Our target was a globin from Croceicoccus naphthovorans: MTTVREPTTPYEALGGADTFRRIVDRFYDLMDSEPRFAELRAMHAADLAPMREALASFLGGWAGGPRDWFEANPGRCMFSVHGEFPIDATTAGQWADAMKQAISEADMPSADLAAQLSQRLTAMARAMGAN

Our starting binder was an antibody Fv, numbered here sequentially along each chain: VH: EVQLLESGGGLVQPGGSLRLSCAASGFTFDDYGMMWVRQAPGKGLEWVSSIEEIVNTTFYADTVKGRFTISRDNSKNTLYLQMNSLRAEDTAVYYCARFKWFLPSEDEYWGQGTLVTVSS VL: QSALTQPASVSGSPGQSITISCTGTSSDIGGYGYVSWYQQHPGKAPKLMIYDVSKRPSGVSNRFSGSKSGNTASLTISGLQAEDEADYYCSSETDSGKFVFGTGTKVTVL

Here is the predicted structure of the unmutated complex.
């Protein structure tokens, strides 16, 4: 091969905005309904609709899609935007577990992509929750 | 053309500090994760630290956690490694490398390294 | 995280095939495996030969192939040539997002 091209973004490979919305909606449905996520749920406002939009935009931009969230929120990650949420090992673990399950239930283009996305997001969450 | 140019190595006493830099050019720096890998003289490769693309999540080997800090300045296309509380076993050539953390990729590229010597 | 285990050396004659093993655990190679292989000639930076277990970067000869089974990854070099004499390292991403390298294997072409 005489020319090296930039690879397809994870966003495009994972199916774009629709995929991230499905994952995020399931993630928050799990958080809202299952007692094992109670500590994490308690950190969120009663109405999750704004968070569904924000997290989907965050994850899309993080994966190489549109950067609208990052342009509106310079220098911030999703957890730091809440400001008053003390992420610790327990709530980071709950975030990771809910996200892993949400990804496993999404209609993903491949099992390999689902596993990679799940590993990346859970590693990121646990790194942020470590004291 | 992709280039990674490490600098900041040198001789330092045990307990001292040093900051390594890796100047990047020829690619969109923000789109890539970056890592530091070291190699002690006559020894194998050892991963030190990485920082993922976009949101700057950081990871550290247990041997350096609490002493070393990886960071990046995307406006200057530069990766840093702040090394504190240096020990003799930190003596190594330190390579910076770009990689894709999110999705495995052939787009990995390594610098030529900078030597750090920790000796009294 | 302990280094991945590789044999210290492997040798072969020109034209033969050799295989280098790389053994880890269920939390790295055996689990969520982003396995890579690197070639390093003396005084040079490592060069990526295999990524994602079995994929070859552009410009890497099809004489190099990778695989894994359980907790062990393997690099096979077929049609061994003099320029293949080098040190070889495996690496894996772990379940916690960290990376680990193998202990390294010196390949000698007889």

The site had two kinds of surface. The heavy-chain loops covered a largely hydrophobic patch, including target Pro10, Phe58, Trp62 and Met124. The light-chain loops met a more polar helical stretch around target Gln116, Gln119 and Arg120. Every structure and outcome that follows was computed, and none was measured.

## Mutant 1

Heavy-chain p.Leu103Asn, in CDR-H3, ranked higher than the starting design and became the parent sequence. Leucine had touched target Pro10 and Gln116, whereas asparagine kept only Pro10. The benefit may have been indirect: as neighbouring contacts rearranged, heavy-chain Trp101 reached target Met124 and light-chain Tyr34 reached target Arg120.

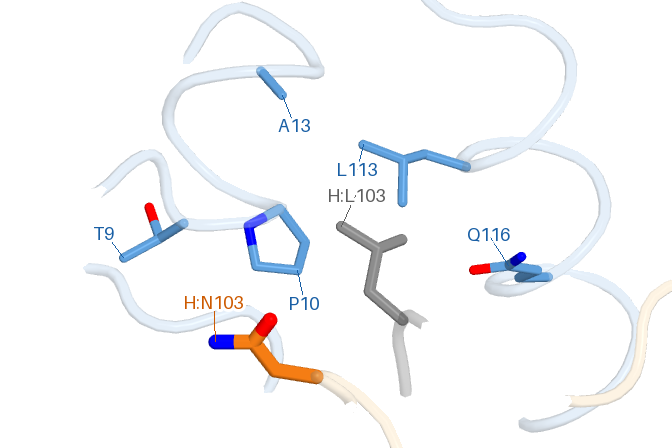
Heavy-chain p.Leu103Asn, with the old side chain gray, the new one orange, and target residues including Pro10 and Gln116 blue. These views use one predicted model apiece and draw its polar contacts as dashes; only those that persist from model to model count as bonds in the text.

## Mutant 2

Heavy-chain p.Phe102Val with light-chain p.Tyr32Trp and p.Gly33Asn was predicted to diminish binding sharply, and the parent sequence stayed. Heavy-chain Phe102 had nestled among target Pro10, Trp62, Ala63, Leu117 and Arg120. Valine may have been too small for that space, but the mutant could not be placed reliably, and no substitution was tested alone.

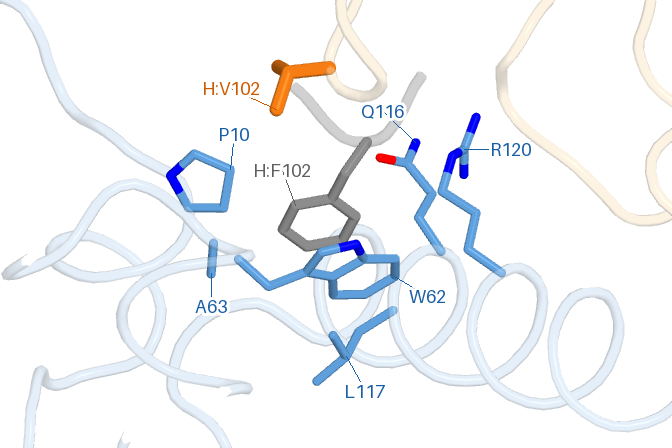
Heavy-chain p.Phe102Val, overlaid on the parent pose beside target Pro10, Trp62 and Leu117.

## Mutant 3

Heavy-chain p.Ile54Leu and p.Val55Ile, together with light-chain p.Gly33Asn, were predicted to boost binding, and all were carried forward. In CDR-H2, the leucine traded target Phe58 and Trp62 for Arg67, while the larger isoleucine next door picked up Trp62. Light-chain Asn33 made a hydrogen bond to target Asp112 that glycine had lacked. Either the repacking or the new bond could have contributed.

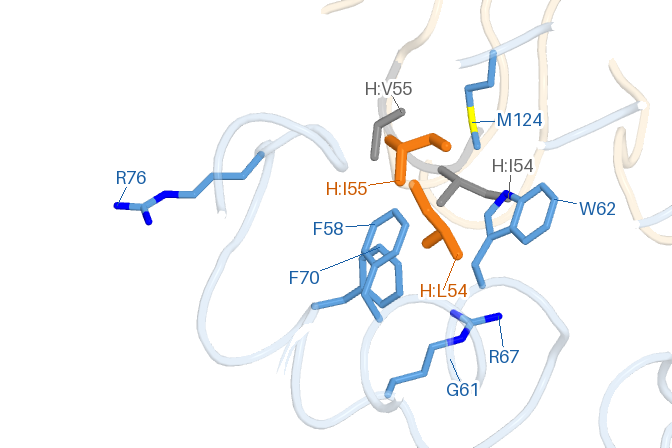
Heavy-chain p.Ile54Leu and p.Val55Ile near target Phe58, Trp62, Arg67 and Phe70.

## Mutant 4

Next came heavy-chain p.Asn56Gly and p.Thr57Val with light-chain p.Asp95Glu, which ranked higher and became the parent sequence. Heavy-chain Thr57 had rested against target Met124; valine, with a methyl in place of the hydroxyl, also reached Ala127 and Met128, plausibly a better match for that greasy surface. Light-chain Glu95 turned a glancing contact with target Gln119 into a backbone hydrogen bond. Heavy-chain position 56 made no lasting contact before or after.

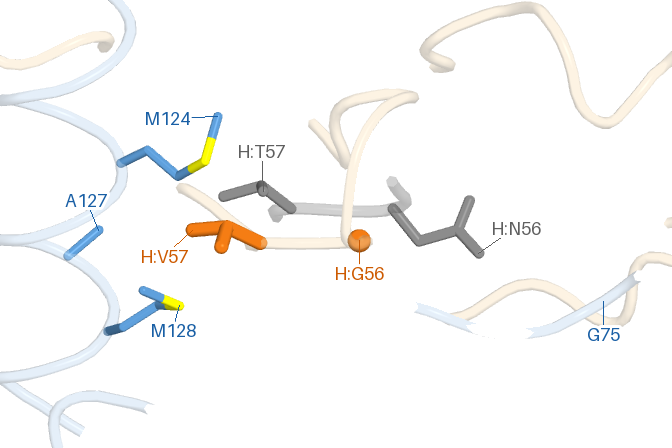
Heavy-chain p.Thr57Val and p.Asn56Gly near target Met124, Ala127 and Met128.

## Mutant 5

Heavy-chain p.Asp31Thr, in CDR-H1, was predicted to be harmless but brought no gain, so it was not kept. Aspartate had formed a salt bridge with target Arg67, which threonine only grazed. That bridge apparently added little, as is common for charge pairs competing with water.

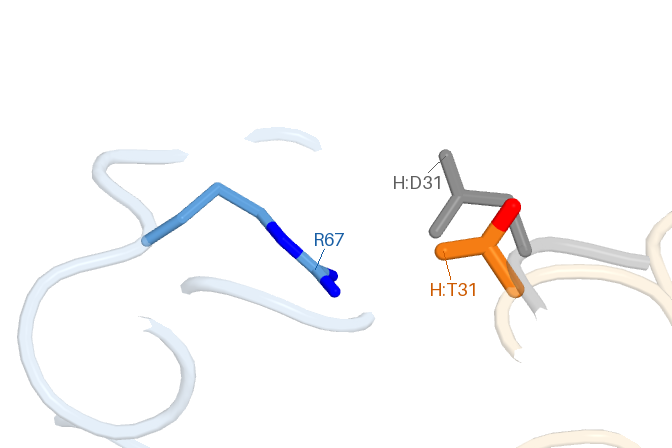
Heavy-chain p.Asp31Thr beside target Arg67.

## Mutant 6

The pairing of heavy-chain p.Phe102Trp and light-chain p.Gly31Leu was predicted to be helpful, and both entered the parent sequence. Tryptophan kept target Pro10 and Ala63 but left Leu14, Gln116 and Leu117 for Thr9 and Gly64. It also hydrogen-bonded to the backbone of target Trp62, something a phenylalanine ring cannot do. Light-chain position 31 remained without a stable contact, making tryptophan the likelier, though unproven, contributor.

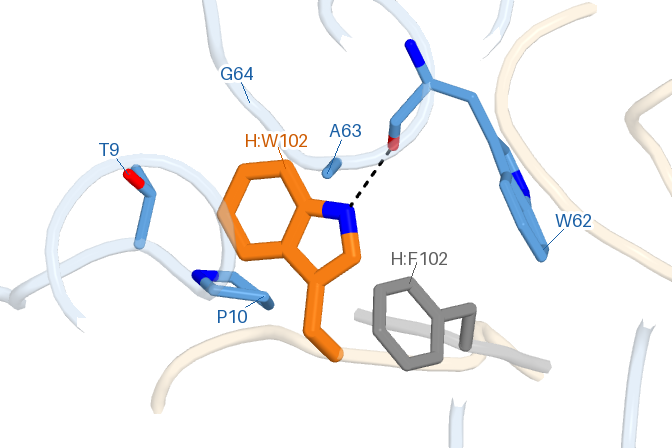
Heavy-chain p.Phe102Trp near target Thr9, Pro10 and Trp62, with the old binder overlaid on the new pose.

## Mutant 7

Heavy-chain p.Trp101Ala with light-chain p.Tyr32Trp ranked far lower and was dropped. Heavy-chain Trp101 had spanned target Pro10, Trp62, Ala63, Leu117 and Arg120 while hydrogen-bonding to Gln116. Alanine could hardly replace all that, although extra bulk on the light chain, beside target Ala115 and Gln119, may also have hurt. No dependable pose emerged to separate these explanations.

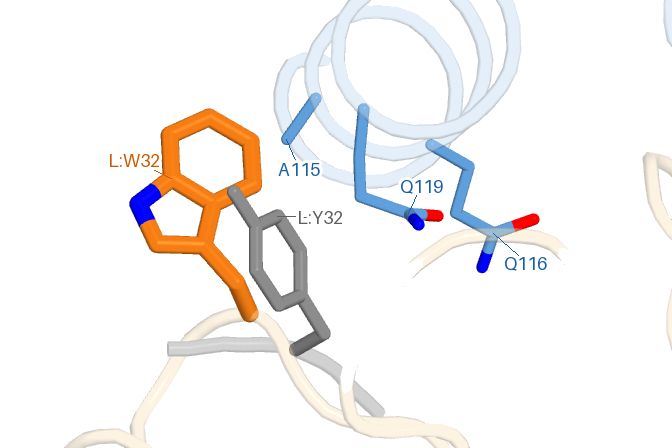
Light-chain p.Tyr32Trp, overlaid on the parent pose beside target Ala115, Gln116 and Gln119.

## Mutant 8

On its own, light-chain p.Glu95Ile in CDR-L3 was predicted to be very harmful, and glutamate stayed. The backbone hydrogen bond to target Gln119 disappeared and the antibody sat differently, with isoleucine against target Pro10, Leu14 and Gln116 and backbone bonds to Gln116 and Arg120. A hydrophobic residue here may have favored a poorer arrangement, despite its new contacts.

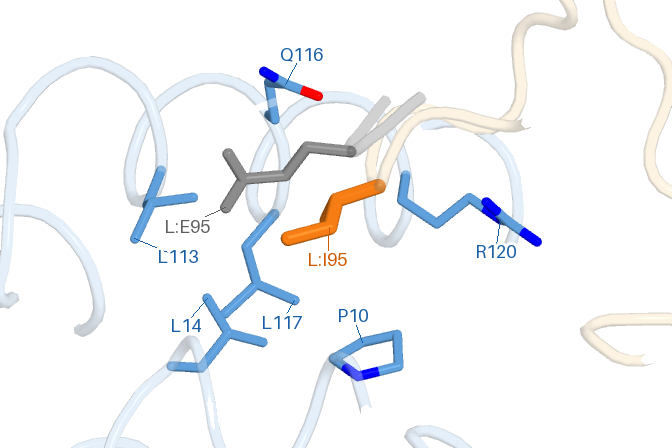
Light-chain p.Glu95Ile near target Pro10, Leu14 and Gln116, with the old binder overlaid on the new pose.

## Mutant 9

Light-chain p.Tyr32Phe ranked about level with the parent sequence, which was retained. Both rings lay against target Ala115 and Gln119, suggesting that the hydroxyl was dispensable.

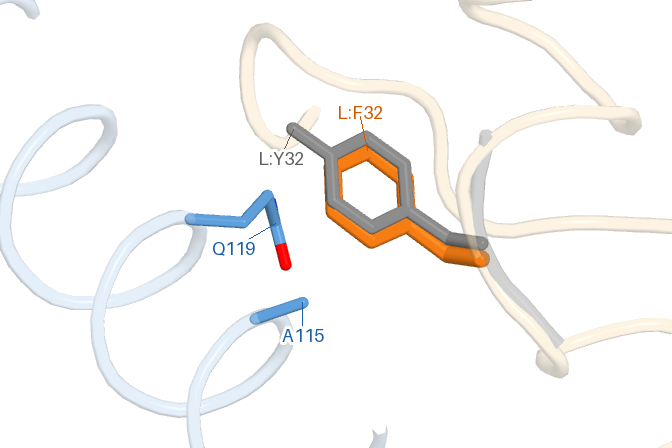
Light-chain p.Tyr32Phe beside target Ala115 and Gln119.

## Mutant 10

Heavy-chain p.Phe59Leu was predicted to diminish binding greatly and was set aside. This CDR-H2 ring had covered target Ala123, Met124 and Ala127, whereas leucine held no consistent contact. Heavy-chain Val57 also lost target Met124, and heavy-chain Trp101 lost its bond to target Gln116. Hydrophobicity alone seemed insufficient without the ring's reach and flat face.

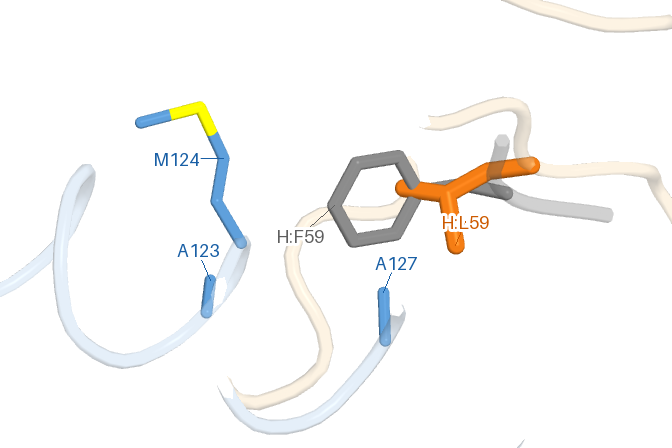
Heavy-chain p.Phe59Leu beside target Ala123, Met124 and Ala127.

## Mutant 11

Combining heavy-chain p.Trp102Val with light-chain p.Tyr32Asn and p.Ser96Tyr gave a mutant that ranked far lower and was discarded. It removed the rings facing target Pro10 and Ala115, and added one where serine had merely brushed target Ala123. Lost aromatic packing was a plausible cause, but the pose was too uncertain to tell.

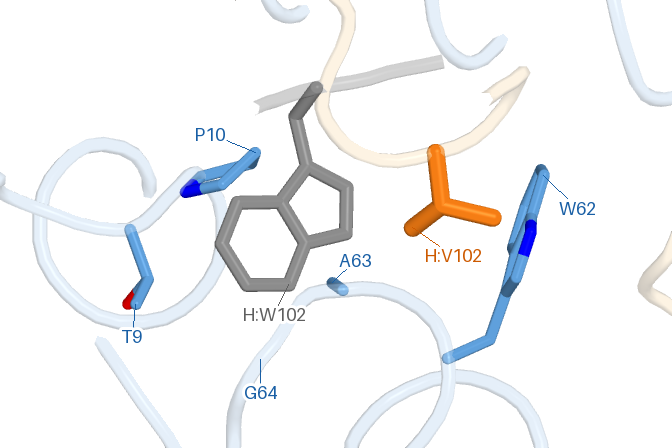
Heavy-chain p.Trp102Val, overlaid on the parent pose near target Pro10, Trp62 and Ala63.

## Mutant 12

Two reversions, heavy-chain p.Leu54Ile and light-chain p.Asn33Gly, were together predicted to be strongly harmful, and neither was kept. By now heavy-chain Leu54 lay against target Phe58, Trp62 and Met124; isoleucine held only Trp62. Glycine gave up the hydrogen bond to target Asp112, and heavy-chain Glu53 lost its bond to target Trp62, so the cost could have arisen on either chain.

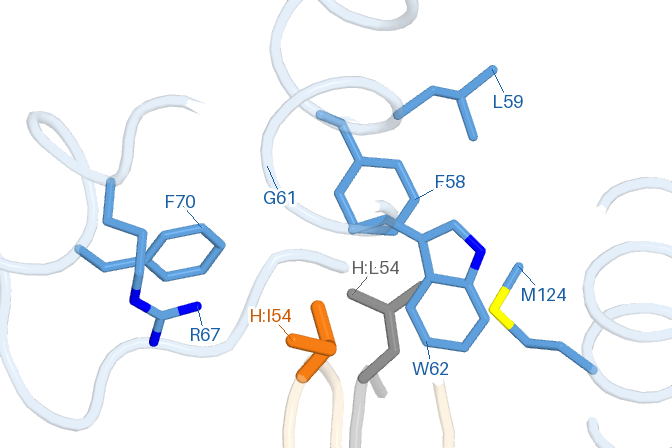
Heavy-chain p.Leu54Ile among target Phe58, Trp62 and Met124.

## Mutant 13

Heavy-chain p.Leu54Ile and p.Phe59Met ranked far lower, leaving the parent sequence unchanged. Isoleucine exchanged target Phe58 and Met124 for Phe70, while methionine lost Met124 and only skimmed Ala123 and Ala127. This fitted a need for the ring at heavy-chain position 59, without isolating it.

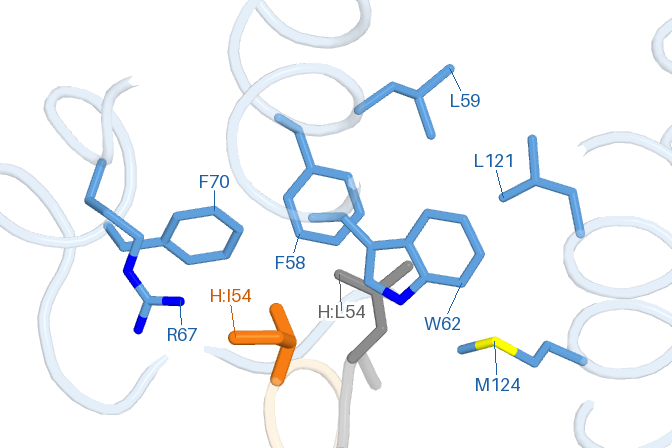
Heavy-chain p.Leu54Ile near target Phe58, Trp62, Phe70 and Met124.

## Mutant 14

Heavy-chain p.Leu54Ile and p.Trp102Phe with light-chain p.Tyr34Phe were predicted to diminish binding severely and were not adopted. Isoleucine swapped target Met124 for Phe70. Both phenylalanines still lay against the target, but the heavy-chain one lacked the hydrogen bond to the backbone of target Trp62, and the light-chain one lacked that to target Gln119. Any of these losses could have mattered.

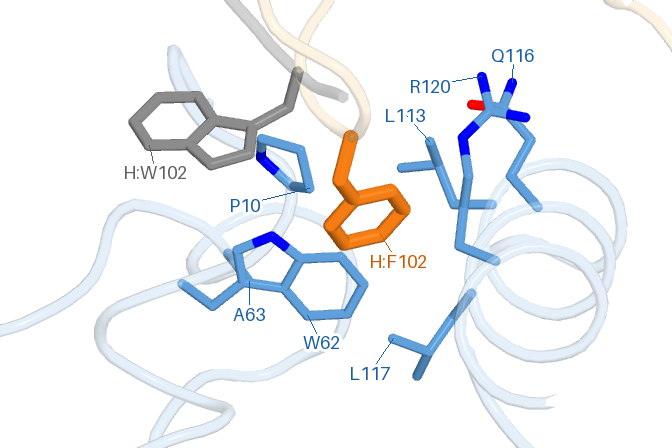
Heavy-chain p.Trp102Phe near target Pro10, Trp62 and Leu117, with the old binder overlaid on the new pose.

## Mutant 15

Heavy-chain p.Glu53Tyr with light-chain p.Tyr34Arg and p.Ser96Gly ranked lower and was not kept. The new tyrosine still met target Trp62, now bonding to its backbone, but neighbouring heavy-chain Leu54 lost target Phe58 and Met124. Light-chain Arg34 bonded to target Gln116 and let go of Gln119 and Arg120, perhaps repelled by the latter's like charge. Light-chain position 96 stayed marginal to the interface.

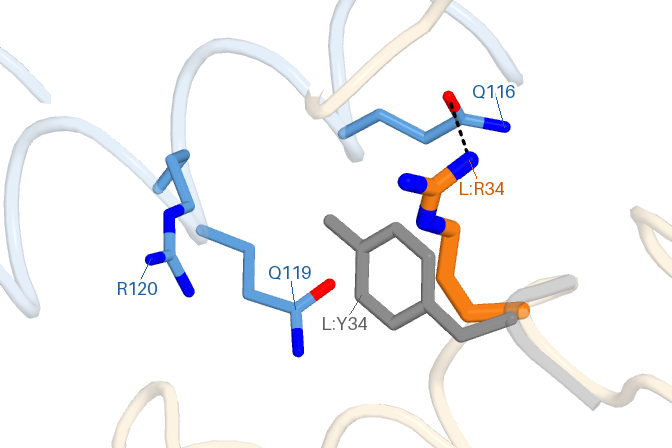
Light-chain p.Tyr34Arg beside target Gln116, Gln119 and Arg120.

## What the predictions favored

The best design was mutant 6, which ranked far higher than the start: VH: EVQLLESGGGLVQPGGSLRLSCAASGFTFDDYGMMWVRQAPGKGLEWVSSIEELIGVTFYADTVKGRFTISRDNSKNTLYLQMNSLRAEDTAVYYCARFKWWNPSEDEYWGQGTLVTVSS VL: QSALTQPASVSGSPGQSITISCTGTSSDIGLYNYVSWYQQHPGKAPKLMIYDVSKRPSGVSNRFSGSKSGNTASLTISGLQAEDEADYYCSSETESGKFVFGTGTKVTVL

It carried heavy-chain p.Ile54Leu, p.Val55Ile, p.Asn56Gly, p.Thr57Val, p.Phe102Trp and p.Leu103Asn, with light-chain p.Gly31Leu, p.Gly33Asn and p.Asp95Glu.

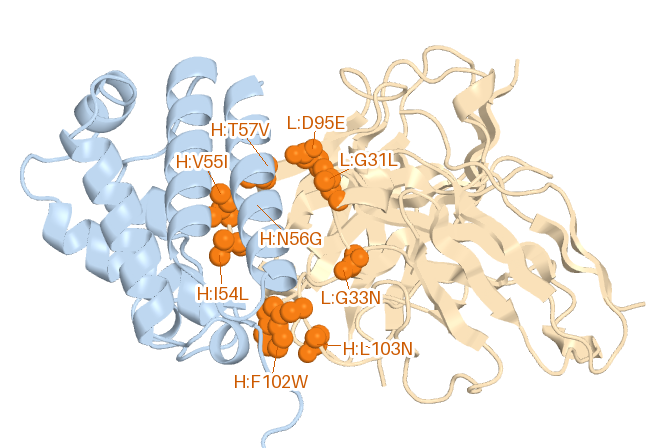
The whole final complex, with the target pale blue, the binder pale orange, and side chains that differ from the start as orange spheres.

So what did this globin want? Over its hydrophobic patch, the predictions favored aliphatic heavy-chain Leu54, Ile55 and Val57, the ring of heavy-chain Phe59, and large tryptophans at heavy-chain positions 101 and 102, each able both to pack and to hydrogen-bond. Along its polar stretch, they favored light-chain Asn33 facing target Asp112, and light-chain Tyr34 and Glu95 facing target Gln119. Light-chain Glu93 paired with target Arg120 but was never varied. Light-chain position 32 accepted tyrosine or phenylalanine, and the salt bridge from heavy-chain Asp31 appeared optional.

The predictions argued most clearly against leucine at heavy-chain position 59 and isoleucine at light-chain position 95. On the weaker evidence of combined substitutions, they also discouraged shrinking either heavy-chain CDR-H3 tryptophan, returning heavy-chain position 54 to isoleucine, placing tryptophan at light-chain position 32, or giving up the light-chain hydrogen bonds to target Asp112 and Gln119.